# Mutating a minibinder against the MG010 homolog of Mycoplasma pneumoniae

The target is the uncharacterized protein MG010 homolog from Mycoplasma pneumoniae, possibly a single domain of it.

Target sequence: MELRNTKLEQLFYIYHRNLKYRCPMQYLTKRGFNLQDLLSVGGGLAYLGEKQWLNLSLYNFNNQLVGFLSRKVGFEKKFLYLPINKPPSKSESFLGLKHLPTETNTIYLVEGDFDWLAFRKGGILNCLPLCGLTLSDKQMKFFQQSKIEKVVLCLDNDFAGKVAAANLERILKNAGFQVKVVQLKGKVKDWNELLLLYPKNWAKALRDHLAL

Starting binder sequence: SEAEEFIEDNPDEYEAAMEFSEKHLTDEDIEELKELAKTDPKGEKLYDFQERIRDKHANSEAEKGAVQKLITVVILANDDN

Predicted complex (target, then binder):
Amino acid sequence: MELRNTKLEQLFYIYHRNLKYRCPMQYLTKRGFNLQDLLSVGGGLAYLGEKQWLNLSLYNFNNQLVGFLSRKVGFEKKFLYLPINKPPSKSESFLGLKHLPTETNTIYLVEGDFDWLAFRKGGILNCLPLCGLTLSDKQMKFFQQSKIEKVVLCLDNDFAGKVAAANLERILKNAGFQVKVVQLKGKVKDWNELLLLYPKNWAKALRDHLAL
Amino acid sequence: SEAEEFIEDNPDEYEAAMEFSEKHLTDEDIEELKELAKTDPKGEKLYDFQERIRDKHANSEAEKGAVQKLITVVILANDDN
Repeated sequence: MELRNTKLEQLFYIYHRNLKYRCPMQYLTKRGFNLQDLLSVGGGLAYLGEKQWLNLSLYNFNNQLVGFLSRKVGFEKKFLYLPINKPPSKSESFLGLKHLPTETNTIYLVEGDFDWLAFRKGGILNCLPLCGLTLSDKQMKFFQQSKIEKVVLCLDNDFAGKVAAANLERILKNAGFQVKVVQLKGKVKDWNELLLLYPKNWAKALRDHLAL
Repeated sequence: SEAEEFIEDNPDEYEAAMEFSEKHLTDEDIEELKELAKTDPKGEKLYDFQERIRDKHANSEAEKGAVQKLITVVILANDDN
């Protein structure tokens, strides 16, 4: 375990330095982000299959690095968990968990990695991405052992996201949490798309859409 | 080993790394990289190694990627012996 963590920290450093000096800036700008948005959360850059891939880091419930979620740079929407040969346990971790404030009482749950970055860019740091549509039993136990009392579900504006929000609301209420469901309006599919509509006033737009 | 698992899961990535290594790196370079994987827990010298090799030998984005893949294989292959 400790040797694996050393290997992951070595890779983290290399990926982070790759991003700092070889950033695919056009791609980030097109998605509404700058380099600092990624650097502030230890973002990285990997090379796989002759392409660049943006990395965000997963942490277990002891805030130890366990792996990376990699997003392919370019037109094709594709994700991989790294290292490929021994990927992190999604059920025992969260992307970006290290960056969650320690005294979080209300948590915002979003669906994707870029939705999470959008929330952080808008000043909502008490946010985690599901990177999927469910909470595992172990993730739920982590919430129950924390100071979290309220969960705000901020999933995508599509059928799968709405069904998942309804299921999660039921499960979280049964577990004793206060739950609020926030639904994006109109044809905006996710919070990253909303960011692109309000790039200059994102913090205000985000707060308005969360009714804060 | 983790290197063997990486090879089985990623044959094209392994081939690119090995081709680059065979073409451009000496046995001394490979031994340096293996030693750094054991003695550079933060990855600072590993990154410096990557950039030195990229600057010296890599002429394309594919070759720059191959250097990182080689370093990844060596890091993952590292064990406590």

All structures and outcomes here are computed predictions, and none has been tested experimentally.

## 1. F6→Y + Y47→F + K64→Y

In the starting binder, F6 has no lasting target contact, Y47 rests against target Y13, I14 and R17, and K64 lies near the similarly charged target R22. The mutant scores about level with the start, which remains the current lead.

Y6 meets target N85, F47 trades target I14 for Y21, and Y64 leans on target R22. Binder E51 loses its salt bridge to R22, so gains and losses may cancel.

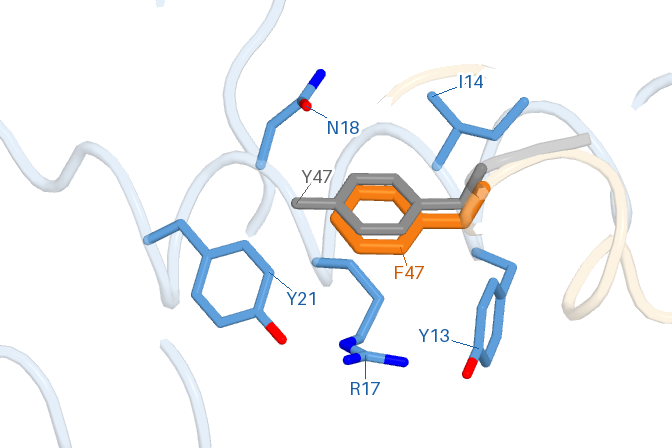
Binder Y47→F, with the old side chain in gray, the new one in orange, and target Y13, I14, R17, N18 and Y21 in blue. Each close-up shows one of several predicted models, with close polar atoms joined by dashes; the text goes by what most predictions agree on, which may be fewer bonds.

## 2. Q68→L

Binder Q68, in helix 5, contacts target Y15, A46 and Y47 and hydrogen-bonds to the backbone of that Y47. The mutant scores slightly above the start and becomes the current lead.

Leucine keeps those neighbors without the hydrogen bond, and binder D9 picks up target I84. Nonpolar contact in this partly aromatic site may make up for the missing bond.

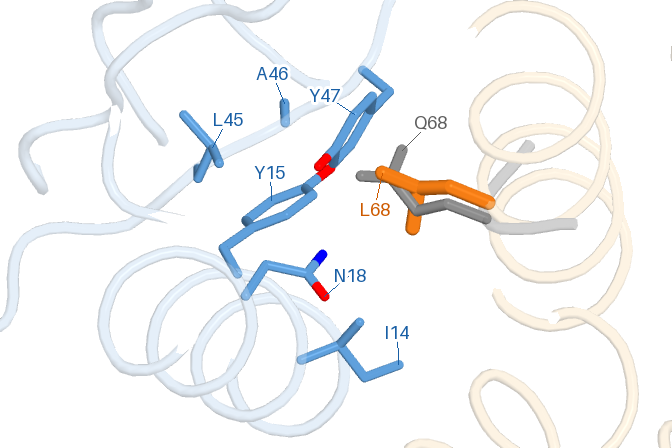
Binder Q68→L among target I14, Y15, N18, L45, A46 and Y47.

## 3. E4→M

E4, in the binder's first helix, makes no consistent contact with the target. Methionine here gives a poorer predicted binder and is dropped.

M4 finds no steady partner either. Elsewhere, binder E13 loses target L48 and G49, while binder E5 gains a salt bridge to target K86. The contacts offer no clear explanation for the decline.

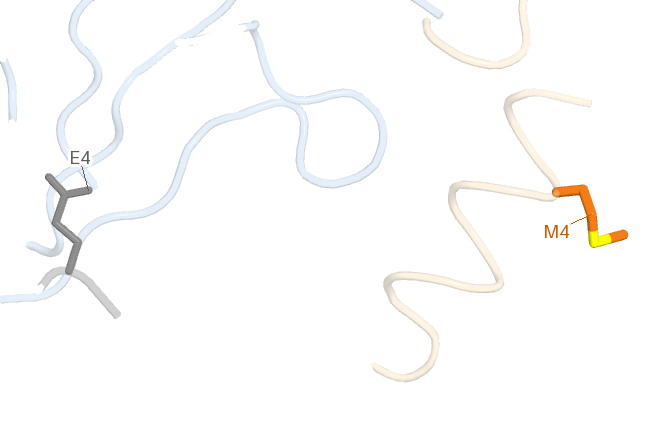
Binder E4→M, with the old binder overlaid on the new pose and no target residue near enough to draw.

## 4. L46→I

Binder L46, in helix 4, sits against target Q10 and I14. Predicted binding is essentially unchanged, so leucine stays.

Isoleucine touches the same residues, suggesting that the site accepts either branching pattern in a hydrophobic side chain of this size.

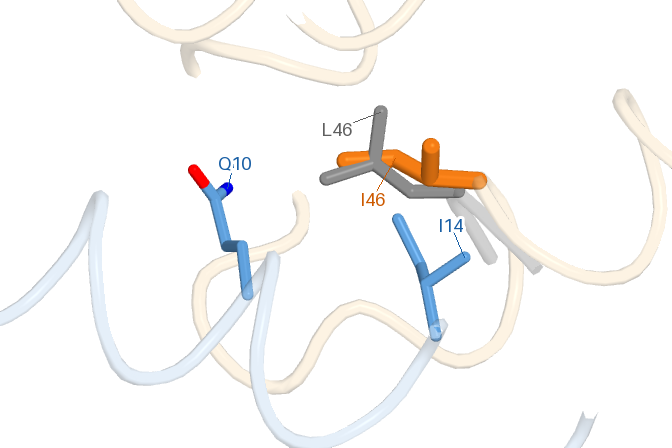
Binder L46→I beside target Q10 and I14.

## 5. Y47→F + R54→M + L68→Q

Binder Y47 lies against target Y13, I14 and R17. Binder R54 hydrogen-bonds to target N18 but sits near the positive target R22, and binder L68 contacts target Y15, A46 and Y47. Together the mutations are predicted to stabilize the complex. This becomes the current lead, carrying F47 and M54 with the original Q68 restored.

F47 keeps the tyrosine's partners and adds target N18 and Y21. M54 only grazes target R22, and Q68 recovers its backbone hydrogen bond. Relief of repulsion between the arginines and broader aromatic packing are both plausible causes, but this mutant cannot separate them.

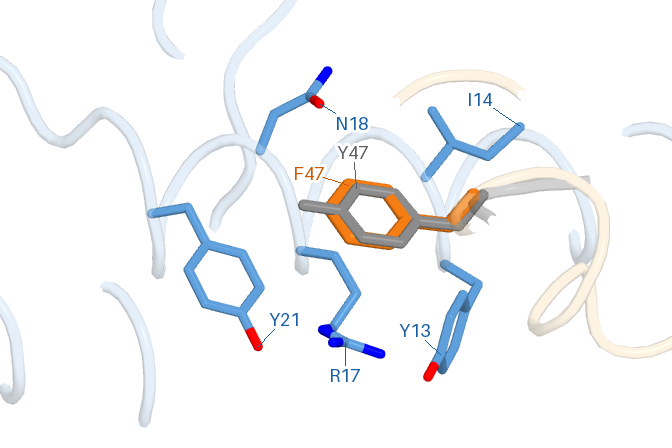
Binder Y47→F against target Y13, I14, R17, N18 and Y21.

## 6. E5→K + K64→Y + G65→S

Binder E5, in helix 1, has no regular partner. In helix 5, K64 contacts target Y47 near target R22, and G65 just brushes target Y47 and G49. The combination scores below the current lead and is set aside.

K5 stays unengaged, Y64 keeps target Y47, and S65 hydrogen-bonds to the backbone of target Y47 and G49. Binder E13 loses its own bond to G49, so serine may be displacing an existing partner. The charge reversal at position 5 could also contribute.

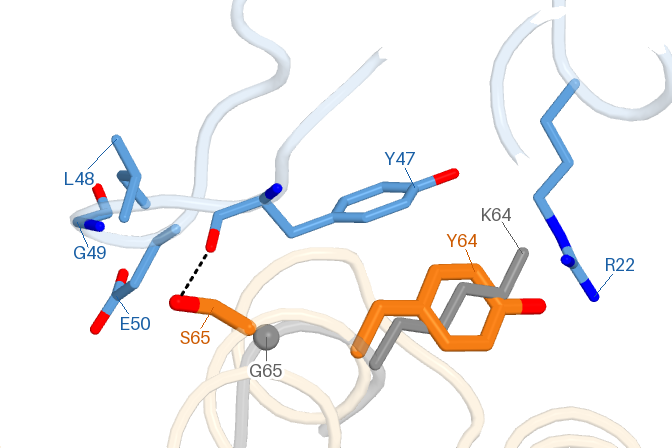
Binder K64→Y + G65→S near target R22, Y47, L48, G49 and E50.

## 7. K64→Y

Binder K64, next to target Y47 and R22, now changes alone. The mutant is neither a better nor a poorer predicted binder, and lysine is retained.

Tyrosine maintains contact with target Y47 and removes a positive charge near R22, apparently for little benefit. The decline in mutant 6 therefore probably involves E5→K, G65→S or both.

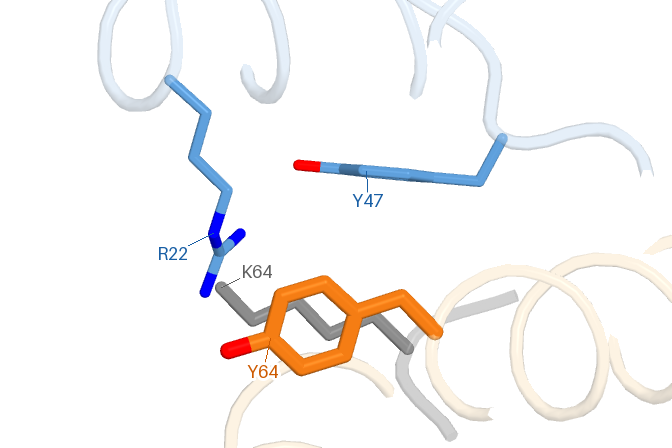
Binder K64→Y with target R22 and Y47.

## 8. D9→A

Binder D9, in helix 1, rests on target I84. The alanine mutant is probably a poorer predicted binder and is not kept.

The shorter side chain hardly reaches I84. Binder F6 takes up that contact, while binder I75 loses target L11. Trimming the aspartate may loosen the fit, though the effect is uncertain.

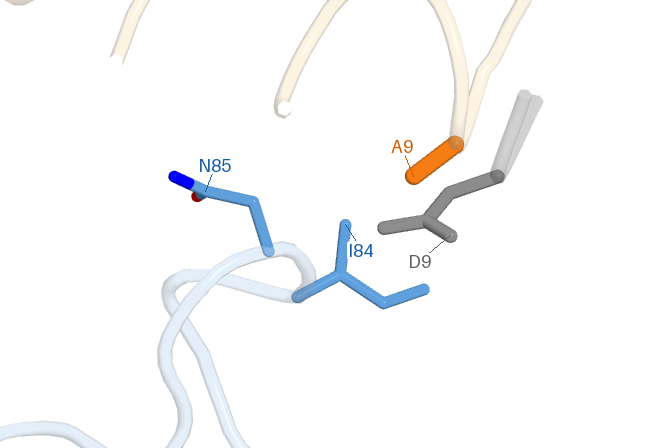
Binder D9→A beside target I84 and N85.

## 9. I75→F

Binder I75, in helix 5, nestles against target K7 and L11. Phenylalanine is predicted to destabilize the complex severely, so isoleucine stays.

No reliable bound arrangement emerges, leaving no new contacts to interpret. A likely reason is that the large, rigid ring does not fit where isoleucine meets the target helix.

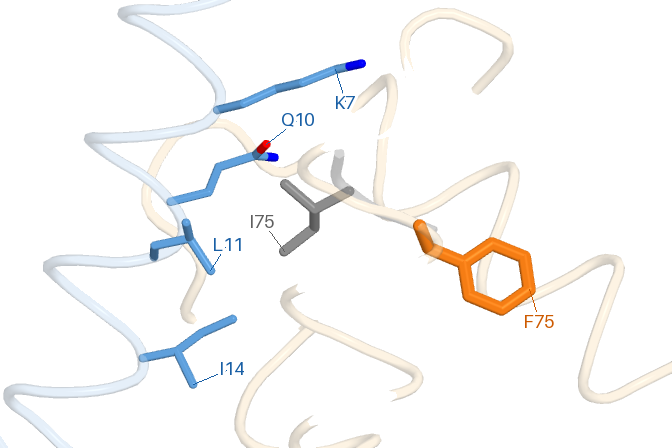
Binder I75→F with target K7, Q10, L11 and I14.

## 10. D40→R + G43→F + L46→S

In the binder loop before helix 4, D40 hydrogen-bonds through its backbone to target Q10, and G43 skims target Q10, Y13 and I14. Binder L46 also lies against Q10. This mutant scores far below the current lead and is discarded.

The binder shifts on the target. R40 hydrogen-bonds to target T6, F43 presses against target E9, Q10 and Y13, and S46 hydrogen-bonds to Q10. Meanwhile binder A37 loses its backbone bond to Q10, binder E44 leaves Y13, and binder F47 leaves target N18. Bulk in place of glycine may push the loop out of position, and serine gives up hydrophobic surface, but no single mutation can be blamed.

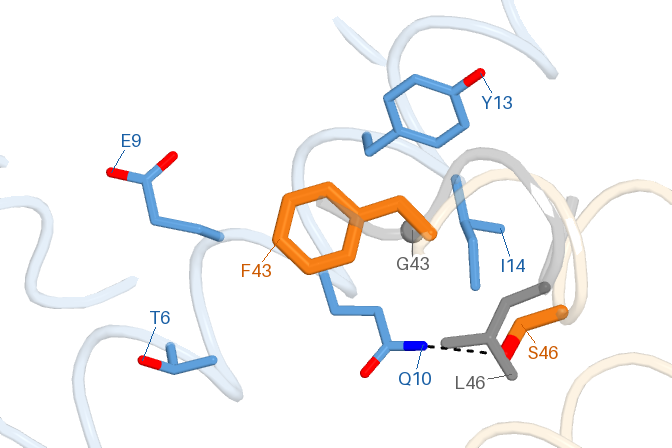
Binder G43→F + L46→S among target T6, E9, Q10, Y13 and I14.

## 11. M54→Y

Binder M54, in helix 4, makes only glancing contact with target R22. With tyrosine, the predicted stability of the complex holds steady, and methionine remains.

The ring lies more fully against R22 without a net gain. This fits the idea that avoiding positive charge here matters more than adding contact.

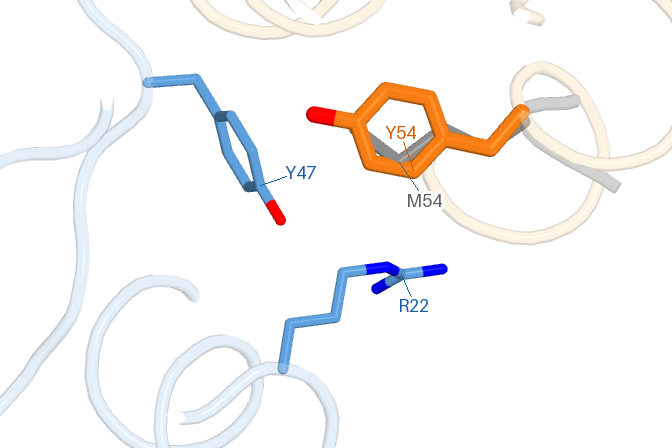
Binder M54→Y near target R22 and Y47.

## 12. K42→D

Binder loop residue K42 sits at the fringe of target E9, Q10 and Y13. The mutant scores on a par with the current lead and is not adopted.

Aspartate has only faint contact with target E9 and Y13. The position seems too peripheral for its charge to matter much.

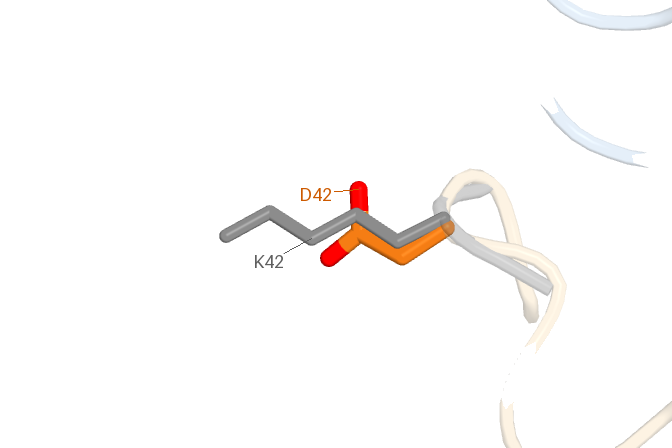
Binder K42→D, with no target residue close enough to be shown.

## 13. K69→F

K69, in binder helix 5, has no persistent target contact. The result is a better predicted binder, which takes over as the current lead.

F69 settles against L48 on a target strand, plausibly covering hydrophobic surface that lysine leaves unused. Binder E2 also gains a salt bridge to target R4 and contact with target I84. These gains may outweigh losses that include the hydrogen bond from binder E13 to target G49.

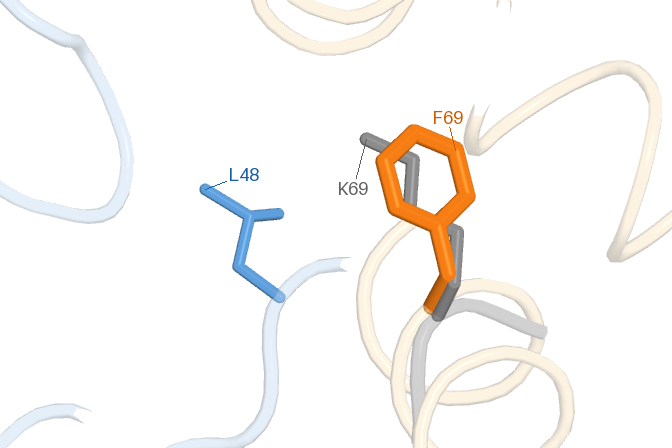
Binder K69→F beside target L48.

## 14. F47→Y + M54→H + E61→R

Binder F47 spans target Y13, I14, R17, N18 and Y21. Binder M54 lightly touches target R22 and Y47, and binder E61, in helix 5, brushes target Y47, G49, E50 and Q52. Predicted binding hardly moves, and the current lead stands.

The new tyrosine keeps all of phenylalanine's partners except Y21. H54 meets target Y47, and R61 lies against target E50, while binder K64 loses target Y47. These changes may be individually minor or may offset one another.

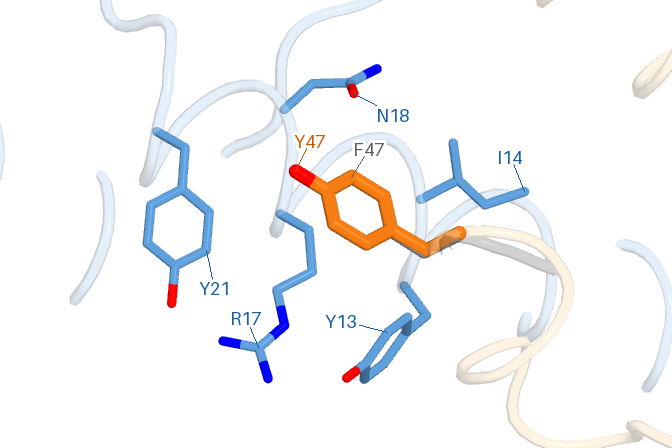
Binder F47→Y alongside target Y13, I14, R17, N18 and Y21.

## The final design and what the target wants

The best design is mutant 13, which carries Y47→F + R54→M + K69→F and scores far above the start.

Final binder sequence: SEAEEFIEDNPDEYEAAMEFSEKHLTDEDIEELKELAKTDPKGEKLFDFQERIMDKHANSEAEKGAVQFLITVVILANDDN

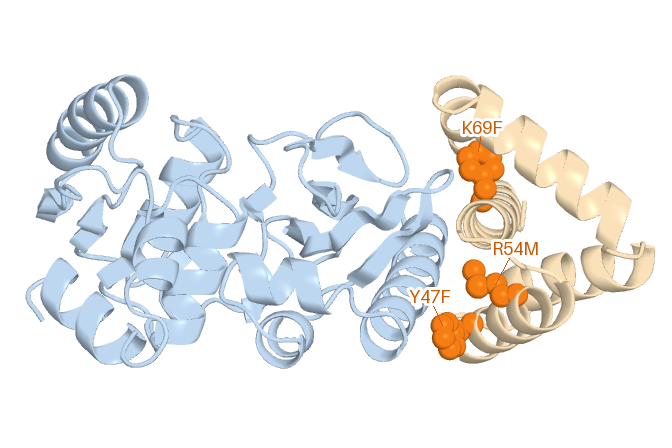
The whole final complex, with the target in pale blue, the binder in pale orange and side chains that differ from the start as orange spheres.

The predictions favor a binder whose helices 4 and 5 cover the target's N-terminal helix and its strand around Y47 and L48. On the binder, that means an aromatic ring at 47, leucine or isoleucine at 46, phenylalanine at 69 and the compact isoleucine at 75. Position 68 accepts glutamine or leucine, with a slight edge to leucine when tested alone. An uncharged residue appears preferable at 54, near target R22, although arginine is never replaced on its own.

Polar contacts complete the modelled interface. Binder backbone groups bond to target Q10 and K7, binder Q50 bonds to target N18, and binder E2, E5 and E51 pair with target R4, K86 and R22, respectively. Binder positions 42 and 64 tolerate the single mutations tried.

The predictions weigh most heavily against a bulky ring at binder position 75 and against the combined remodelling of 40, 43 and 46. They also favor keeping the acidic E4, and probably D9, in binder helix 1, and they suggest caution with new hydrogen bonds that come at the expense of existing ones.